Swapping residues in a minibinder against a Crp/Fnr family regulator

The target is a Crp/Fnr family transcriptional regulator from Alphaproteobacteria.

Target sequence: MSQSGIASICAALRHLLPFAELADVELETIARHGKMRRYEPGTLILPKAKIANMLVVQMAGSAVIEQTGEANTQPAPAIFDASGLLFGLEAVGDYVAGPDGLEALLFAKPHVYTMALECPSFTVGLLRMQEGDAR

Starting binder sequence: SIRRRLDEAFEEAIRKMRRSGFKDKELIRRLRRIVEALFDHLPEEGDGSPEEDLEEIKRFLERFVRVLLN

The predicted pose of the binder on its target:
């Protein structure tokens, strides 16, 4: 990943939990291990009742979360169901790429656990982002 | 048992946090949940024994407490 590409990713993540708790060097190191992916508009990314197996960080575009006939738009930057990933919880709705598509930074579940174990500031961020999730 | 030793390691970390005036009960509950998830994940990597996995969690807890209290 290029130096300017990393800088753009870090800027987008700077204020987003769990990345907001990281020092700049930690953030850069973690960001380098993510994989960028683009989703075409309308692509089903995380189906309802499925347990997330990737940390999906929305970098650009939007996601639509469809639950019981309701649709809620989530703009970037944001993270899909982190609690579902961490604790093996079923997604409450379908996460679908929005009308302009979605550009995401992806981390595999094992890597998220490694980041938590090796970077305590990342774990502080994970703890803080779980506020309000009753599952 | 390994589970008992994990619980003991967690409670020791919590005692250190409380001695320093930390009393955020909700964060402690979330931390326990994460520690259990981390410990359950470590065998899936296939690299260590239960004893080595426990030691890795102990090292994590020591570092986490230092970050939290500083």
């Amino acid at each position: 990943m290029s130096q300017s590409g990393i800088a753009s990713i870090c800027a987008a993540l700077r204020h987003l939990l769990p990345f907001a708790e990281l020092a700049d060097v930690e953030l850069e190191t973690i960001a380098r291990h993510g994989k960028m992916r683009r989703y075409e508009p309308g692509t089903l990314i995380l189906p309802k009742a499925k347990i997330a197996n990737m940390l999906v960080v929305q970098m650009a575009g939007s996601a639509v979360i469809e639950q019981t006939g309701e649709a809620n738009t989530q703009p970037a930057p944001a993270i899909f169901d982190a609690s579902g990933l961490l604790f093996g919880l079923e997604a409450v709705g379908d996460y679908v790429a929005g009308p302009d598509g979605l550009e995401a930074l992806l981390f595999a579940k094992p890597h998220v656990y490694t980041m938590a174990l090796e970077c305590p500031s990342f774990t502080v961020g994970l703890l803080r982002m779980q506020e309000g999730d009753a599952r | 048992s390994i589970r008992r030793r994990l619980d003991e390691a967690f409670e020791e970390a919590i005692r250190k946090m409380r001695r320093s005036g930390f009393k955020d009960k909700e964060l402690i509950r979330r931390l326990r949940r994460i520690v259990e998830a981390l410990f359950d994940h470590l065998p899936e990597e296939g690299d260590g024994s239960p004893e080595e996995d426990l030691e890795e969690i102990k090292r994590f807890l020591e570092r986490f407490v230092r970050v939290l209290l500083n």

All structures here are computed models, and all binding outcomes are predictions drawn from them rather than measurements.

1. Does the Ala37Pro variant bind the target less or more avidly than its parent sequence, the best design so far? Prediction: Much less avidly. Ala37, in the binder's second helix, rests against the target's Phe87, but with proline there the complex has no reliable modelled arrangement. Proline lacks the backbone NH that a helix needs for hydrogen bonding, so it probably distorts this part of the binding face. The starting design remains the parent sequence.

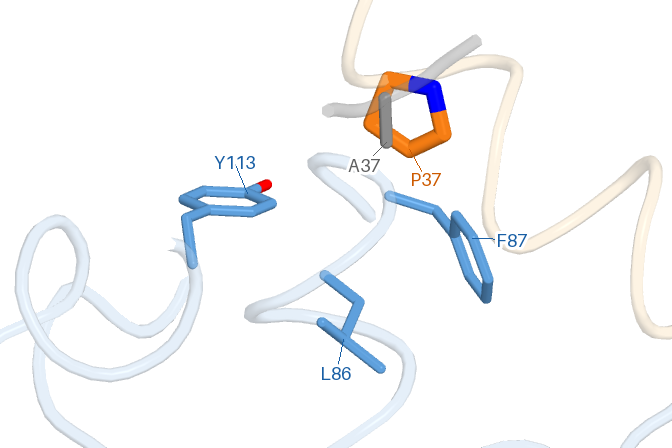
Ala37Pro laid onto the parent's pose near Leu86, Phe87 and Tyr113, with the old side chain gray, the new one orange and target residues blue. Dashes in these pictures mark polar contacts in a single prediction; the description keeps to bonds found in a majority of the models.

2. After Arg30Met, does the binder hold the target more or less avidly? Prediction: Far less avidly, it seems. Arg30, in the second helix, hydrogen-bonds to the backbone of the target's Leu127 and lies against Leu127, Gln130 and Glu131. Methionine touches Phe87 and Gln130 but cannot supply that bond. The binder's Asp24 also ends up near the target's like-charged Glu131. The lost bond and this repulsion plausibly outweigh the added packing of binder Ala37 on target Tyr113. Arg30 stays.

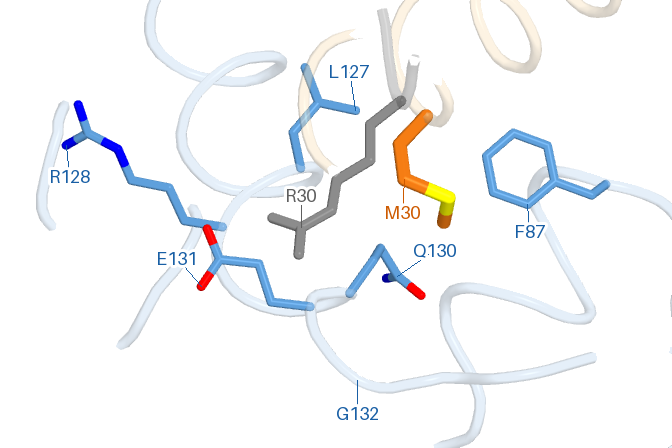
Arg30Met with the target's Phe87, Leu127, Gln130 and Glu131.

3. Is it true that Glu56Arg would leave binding unaffected? Prediction: No, binding would rise. Glu56, in the binder's third helix, only grazes the target's Leu117, whereas arginine forms a salt bridge with the target's Glu118. Turning a negative side chain into a long positive one beside an acidic residue likely accounts for the gain. This variant becomes the parent sequence.

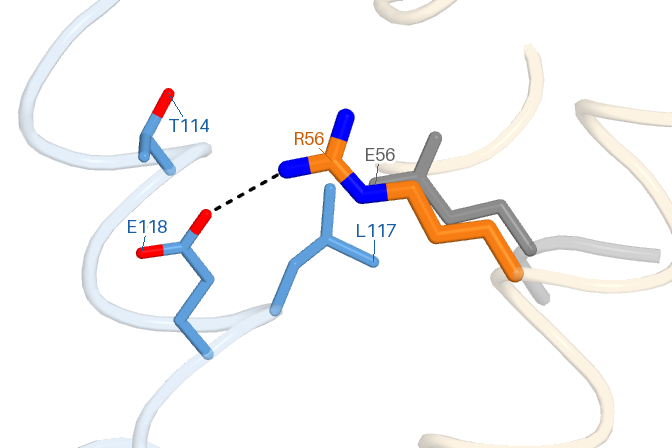
Glu56Arg with the target's Thr114, Leu117 and Glu118.

4. Would you estimate that Val67Leu improves, impairs or maintains binding? Prediction: Likely impairs. Either residue at this third-helix position sits against the target's Pro120 and Ser121, and the variant also brings the binder's Phe64 onto Pro120. These contacts do not explain the decline, though the longer leucine may fit the spot less comfortably. Valine is retained.

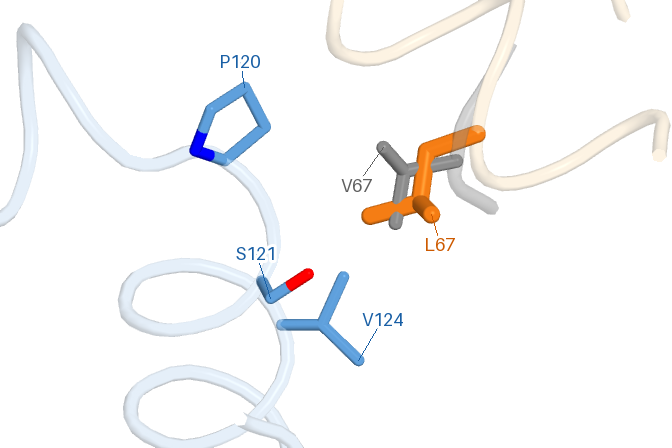
Val67Leu with the target's Pro120, Ser121 and Val124.

5. Can you tell whether the Ile34Leu variant binds less or more avidly than the parent sequence? Prediction: More avidly. Ile34, in the second helix, touches the target's Phe87 and Leu127, and leucine keeps only Leu127. Elsewhere, however, the binder's Ala37 meets target Tyr113, and its Glu45 meets target Pro110. Leucine is just as hydrophobic but branches farther from the backbone, which may let the helix settle better against the target. The swap joins Arg56 in the parent sequence.

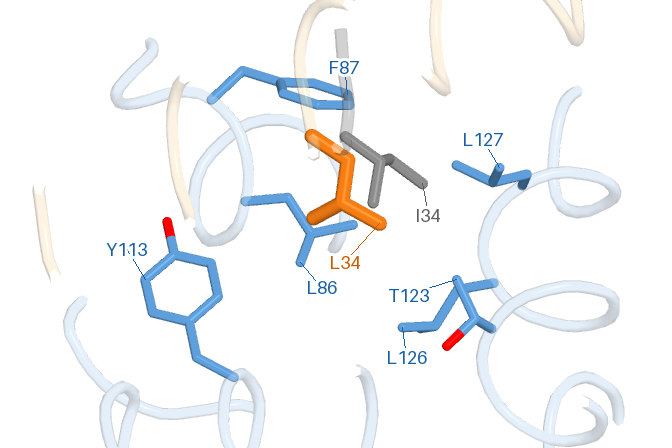
Ile34Leu with the target's Leu86, Phe87, Tyr113 and Leu127.

6. After Leu38Arg, is the target bound more or less avidly? Prediction: Much less avidly, it seems. Leu38, in the second helix, nestles against the target's Tyr113 and Leu117. Arginine reaches the same residues, but brings a charge to a nonpolar patch, which is probably costly. Although binder Arg30 now touches Phe87, the binder's Leu42 leaves Leu117, its Glu45 leaves Pro110, and its Arg63 loses a hydrogen bond to the target's Glu118 backbone. The swap is discarded.

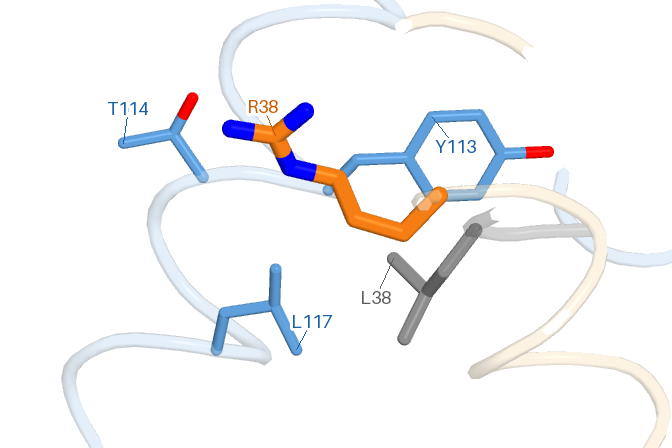
Leu38Arg with the target's Tyr113, Thr114 and Leu117.

7. Is it true that Ala37Arg would make no difference to binding? Prediction: Yes, binding is essentially unaffected. In the parent sequence, Ala37 touches the target's Tyr113. Arginine hydrogen-bonds to that tyrosine and to the target's Leu86 backbone, and lies along Phe87. It also approaches the target's positively charged Lys109, so repulsion and the cost of ordering a flexible side chain may cancel the benefit. Alanine stays.

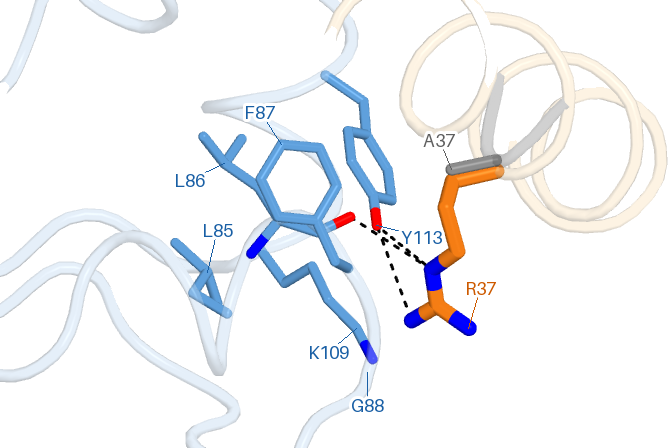
Ala37Arg with the target's Leu86, Phe87, Lys109 and Tyr113.

8. What is your estimate for Arg63Glu: does it improve, impair or maintain binding? Prediction: Likely maintains. Arg63, in the third helix, hydrogen-bonds to the backbone of the target's Glu118 and leans on Pro120. Glutamate gives up the bond but still touches Pro120. This suggests that neither the bond nor the positive charge contributes much here. The parent sequence keeps Arg63.

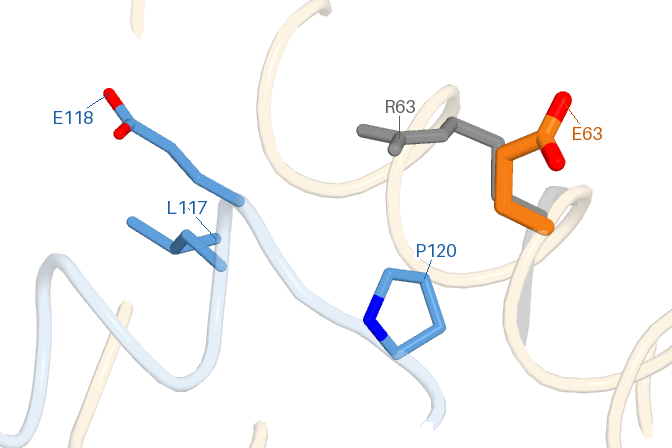
Arg63Glu with the target's Leu117, Glu118 and Pro120.

9. Does the Leu27Glu variant bind less or more avidly than the parent sequence? Prediction: Far less avidly. Leu27, early in the second helix, packs against the target's Leu127. Glutamate abandons that contact and merely brushes the target's Arg128, without forming a salt bridge. Farther along, the binder's Ala37 and Glu45 lose touch with Tyr113 and Pro110, respectively. The likely cause is a hydrophobic contact traded for a charge with no firm partner. Leu27 remains.

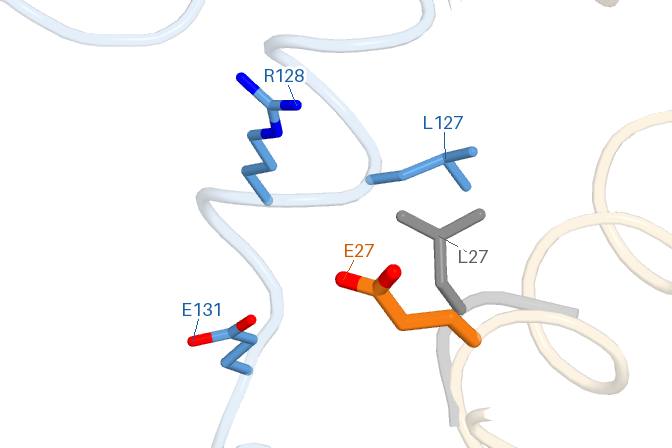
Leu27Glu with the target's Leu127, Arg128 and Glu131.

10. After Leu68Tyr, does the binder grip more or less avidly? Prediction: Much less avidly, it seems. Leu68, near the end of the third helix, touches the target's Val124, and so does tyrosine. The binder's Arg63 gains a salt bridge with Glu118 but comes off Pro120, while its Arg30 stops packing on Leu127 and its Ala37 leaves Tyr113. Such scattered changes suggest that the bulky ring shifts the binder on the target. The swap is not kept.

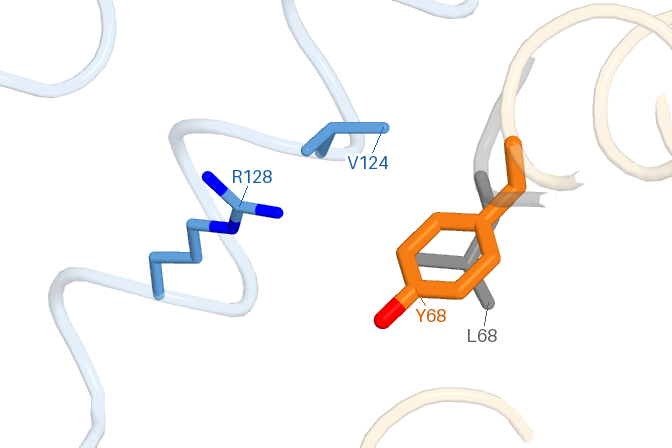
Leu68Tyr with the target's Val124 and Arg128.

11. Is it true that Leu31Arg would leave binding as it is? Prediction: No, binding would drop sharply. Leu31, in the second helix, is another of the side chains gathered around the target's Leu127. With arginine, the binder cannot be placed on the target with any confidence, so there are no new contacts to interpret. A long, charged side chain probably disrupts this hydrophobic cluster, and perhaps the binder's own core. Leucine stays.

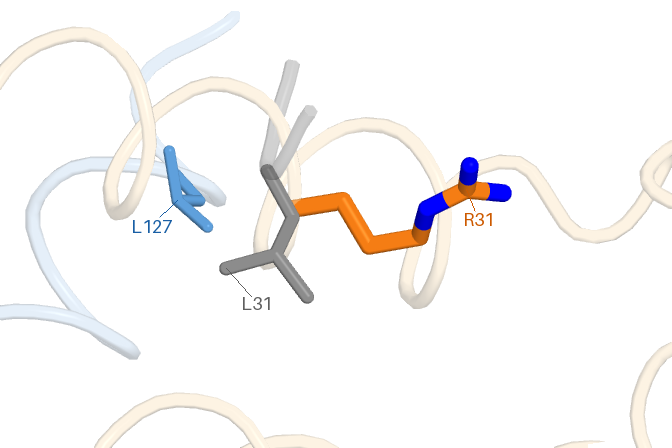
Leu31Arg laid onto the parent's pose beside the target's Leu127.

12. Would you expect Leu38Thr to improve, impair or maintain binding? Prediction: Likely impairs it, by a wide margin. Like leucine, threonine touches the target's Tyr113 and Leu117, but it is smaller and polar, and presumably covers this greasy patch poorly. The binder's Arg30 also leaves Leu127, moving its hydrogen bond to the target's Gln130 backbone. New contacts from binder Leu34 to Leu86 and from binder Phe60 to Pro120 apparently do not compensate. The parent sequence is unchanged.

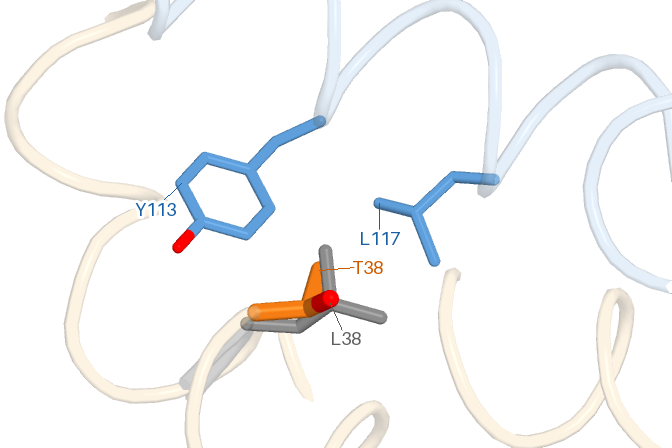
Leu38Thr with the target's Tyr113 and Leu117.

13. Would you say the Asp24Ile variant binds less or more avidly than the parent sequence? Prediction: Much less avidly. Asp24 lies in the binder loop before the second helix and has no lasting contact with the target, yet the variant yields no dependable model of the complex. Contacts cannot explain this. Aspartate often caps the start of a helix, which isoleucine cannot do, so the damage may be to the binder's own structure. Asp24 is retained.

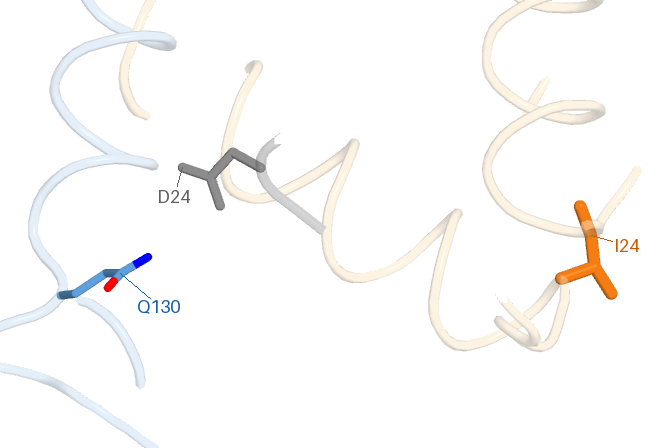
Asp24Ile laid onto the parent's pose near the target's Gln130.

14. After Leu38Ile, does the binder bind more or less avidly? Prediction: More avidly, it seems. Isoleucine keeps leucine's contacts with the target's Tyr113 and Leu117. The binder's Leu34 now reaches Leu86 and Phe87, and its Arg56 lies against Leu117, while Ala37 loosens from Tyr113 and Glu45 from Pro110. Unlike arginine or threonine, isoleucine preserves both the size and the nonpolar character of leucine, and its different branching may seat the neighbors better. The parent sequence now carries Leu34, Ile38 and Arg56.

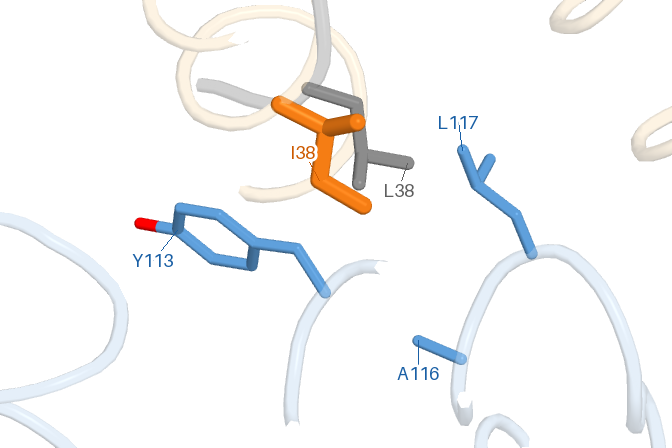
Leu38Ile with the target's Tyr113, Ala116 and Leu117.

15. Is it true that binding would be unaffected by Ala37Tyr? Prediction: No, it would drop steeply. Ala37 now only skims the target's Leu86 and Tyr113. Tyrosine presses against both, along with Phe87 and Gly88, and hydrogen-bonds to the target's Lys109, but the binder's His41 loses its contact with Pro110. Since flexible arginine was tolerated here in an earlier parent, the rigid ring may be wedging the surfaces apart despite its extra contacts. Alanine stays.

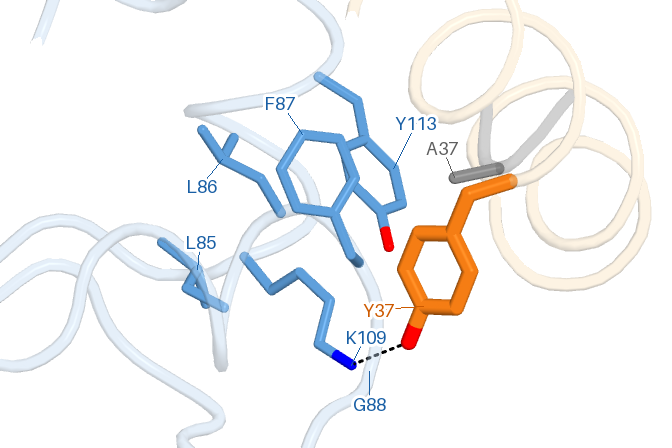
Ala37Tyr with the target's Leu86, Phe87, Gly88, Lys109 and Tyr113.

16. By your estimate, does Leu27Pro improve, impair or maintain binding? Prediction: Likely impairs. Leucine's contact with the target's Leu127 disappears, and proline finds no stable replacement. The binder's Arg30 also loses its hydrogen bond to the Leu127 backbone, although Ala37, Glu45 and Phe64 pick up the target's Phe87, Pro110 and Pro120, respectively. As with glutamate, losing the hydrophobic contact probably matters. The penalty may be milder than at position 37 because a helix accepts proline more readily in its first turn. The swap is set aside.

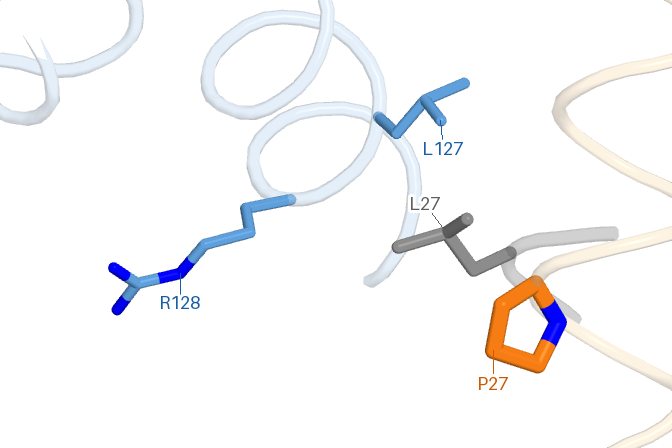
Leu27Pro with the target's Leu127 and Arg128.

17. Does the Phe64Tyr variant bind less or more avidly than the parent sequence? Prediction: Far less avidly. Phe64, in the third helix, sits against the target's Thr123, Val124 and Leu127. Tyrosine keeps Thr123 and Val124 but trades Leu127 for Pro120, and the binder's Arg30 again loses its bond to the Leu127 backbone. The added hydroxyl probably suits this largely nonpolar site poorly and pushes the ring out of position. Phe64 remains.

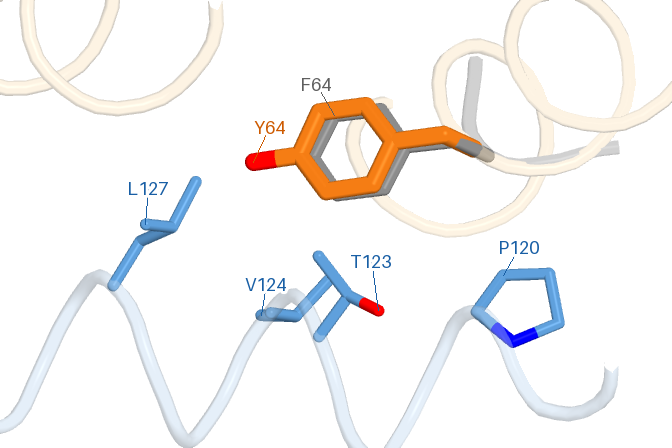
Phe64Tyr with the target's Pro120, Thr123, Val124 and Leu127.

18. After Arg33Tyr, does the binder bind the target more or less avidly? Prediction: Less avidly, it seems. Arg33, in the second helix, lies against the target's Phe87. Tyrosine touches both Leu86 and Phe87 and hydrogen-bonds to the Phe87 backbone, while binder Arg30 also reaches Phe87. But the binder's Leu34 loses Leu86, Phe87 and Leu127, gaining only Tyr113. The ring appears to win its contacts at the expense of a more useful neighbor. Arg33 is kept.

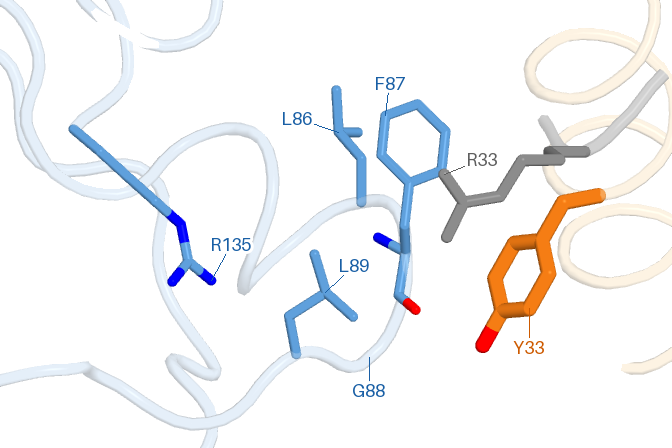
Arg33Tyr with the target's Leu86, Phe87, Gly88 and Leu89.

The best design overall is variant 14, which combines Glu56Arg, Ile34Leu and Leu38Ile. Its interface is modelled with confidence, and it is predicted to bind far better than the starting design.

Final binder sequence: SIRRRLDEAFEEAIRKMRRSGFKDKELIRRLRRLVEAIFDHLPEEGDGSPEEDLERIKRFLERFVRVLLN

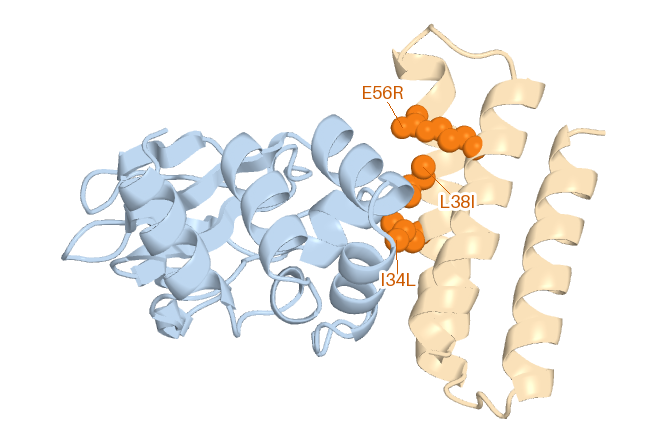
The final complex, with the target pale blue, the binder pale orange and the side chains that differ from the start as orange spheres.

For this target, the predictions favor a closely fitted hydrophobic face built from the binder's second and third helices. Leu27, Leu31, Leu34 and Phe64 surround the target's Leu127, with Leu34 also reaching Leu86 and Phe87. Ile38 covers the target's Tyr113 and Leu117, while Val67 and Leu68 fit against Pro120 and Val124, respectively. Shape matters as well as hydrophobicity: the models prefer leucine to isoleucine at 34, isoleucine to leucine at 38, and valine to leucine at 67. The binder's His41, Leu42 and Phe60 complete the face but were not varied.

Around that face, the predictions favor arginine at 30 to hydrogen-bond with the target's backbone at Leu127 and Met129, at 56 to pair with Glu118, and at 33 to lie against Phe87. Alanine suffices at 37, where arginine is also tolerated, and position 63 accepts either charge. They argue against charged or polar replacements at 27, 31 and 38, proline at 27 or 37, and tyrosine at 33, 37, 64 or 68, even where it adds contacts. They also favor keeping Asp24, which may support the binder's fold without steadily touching the target.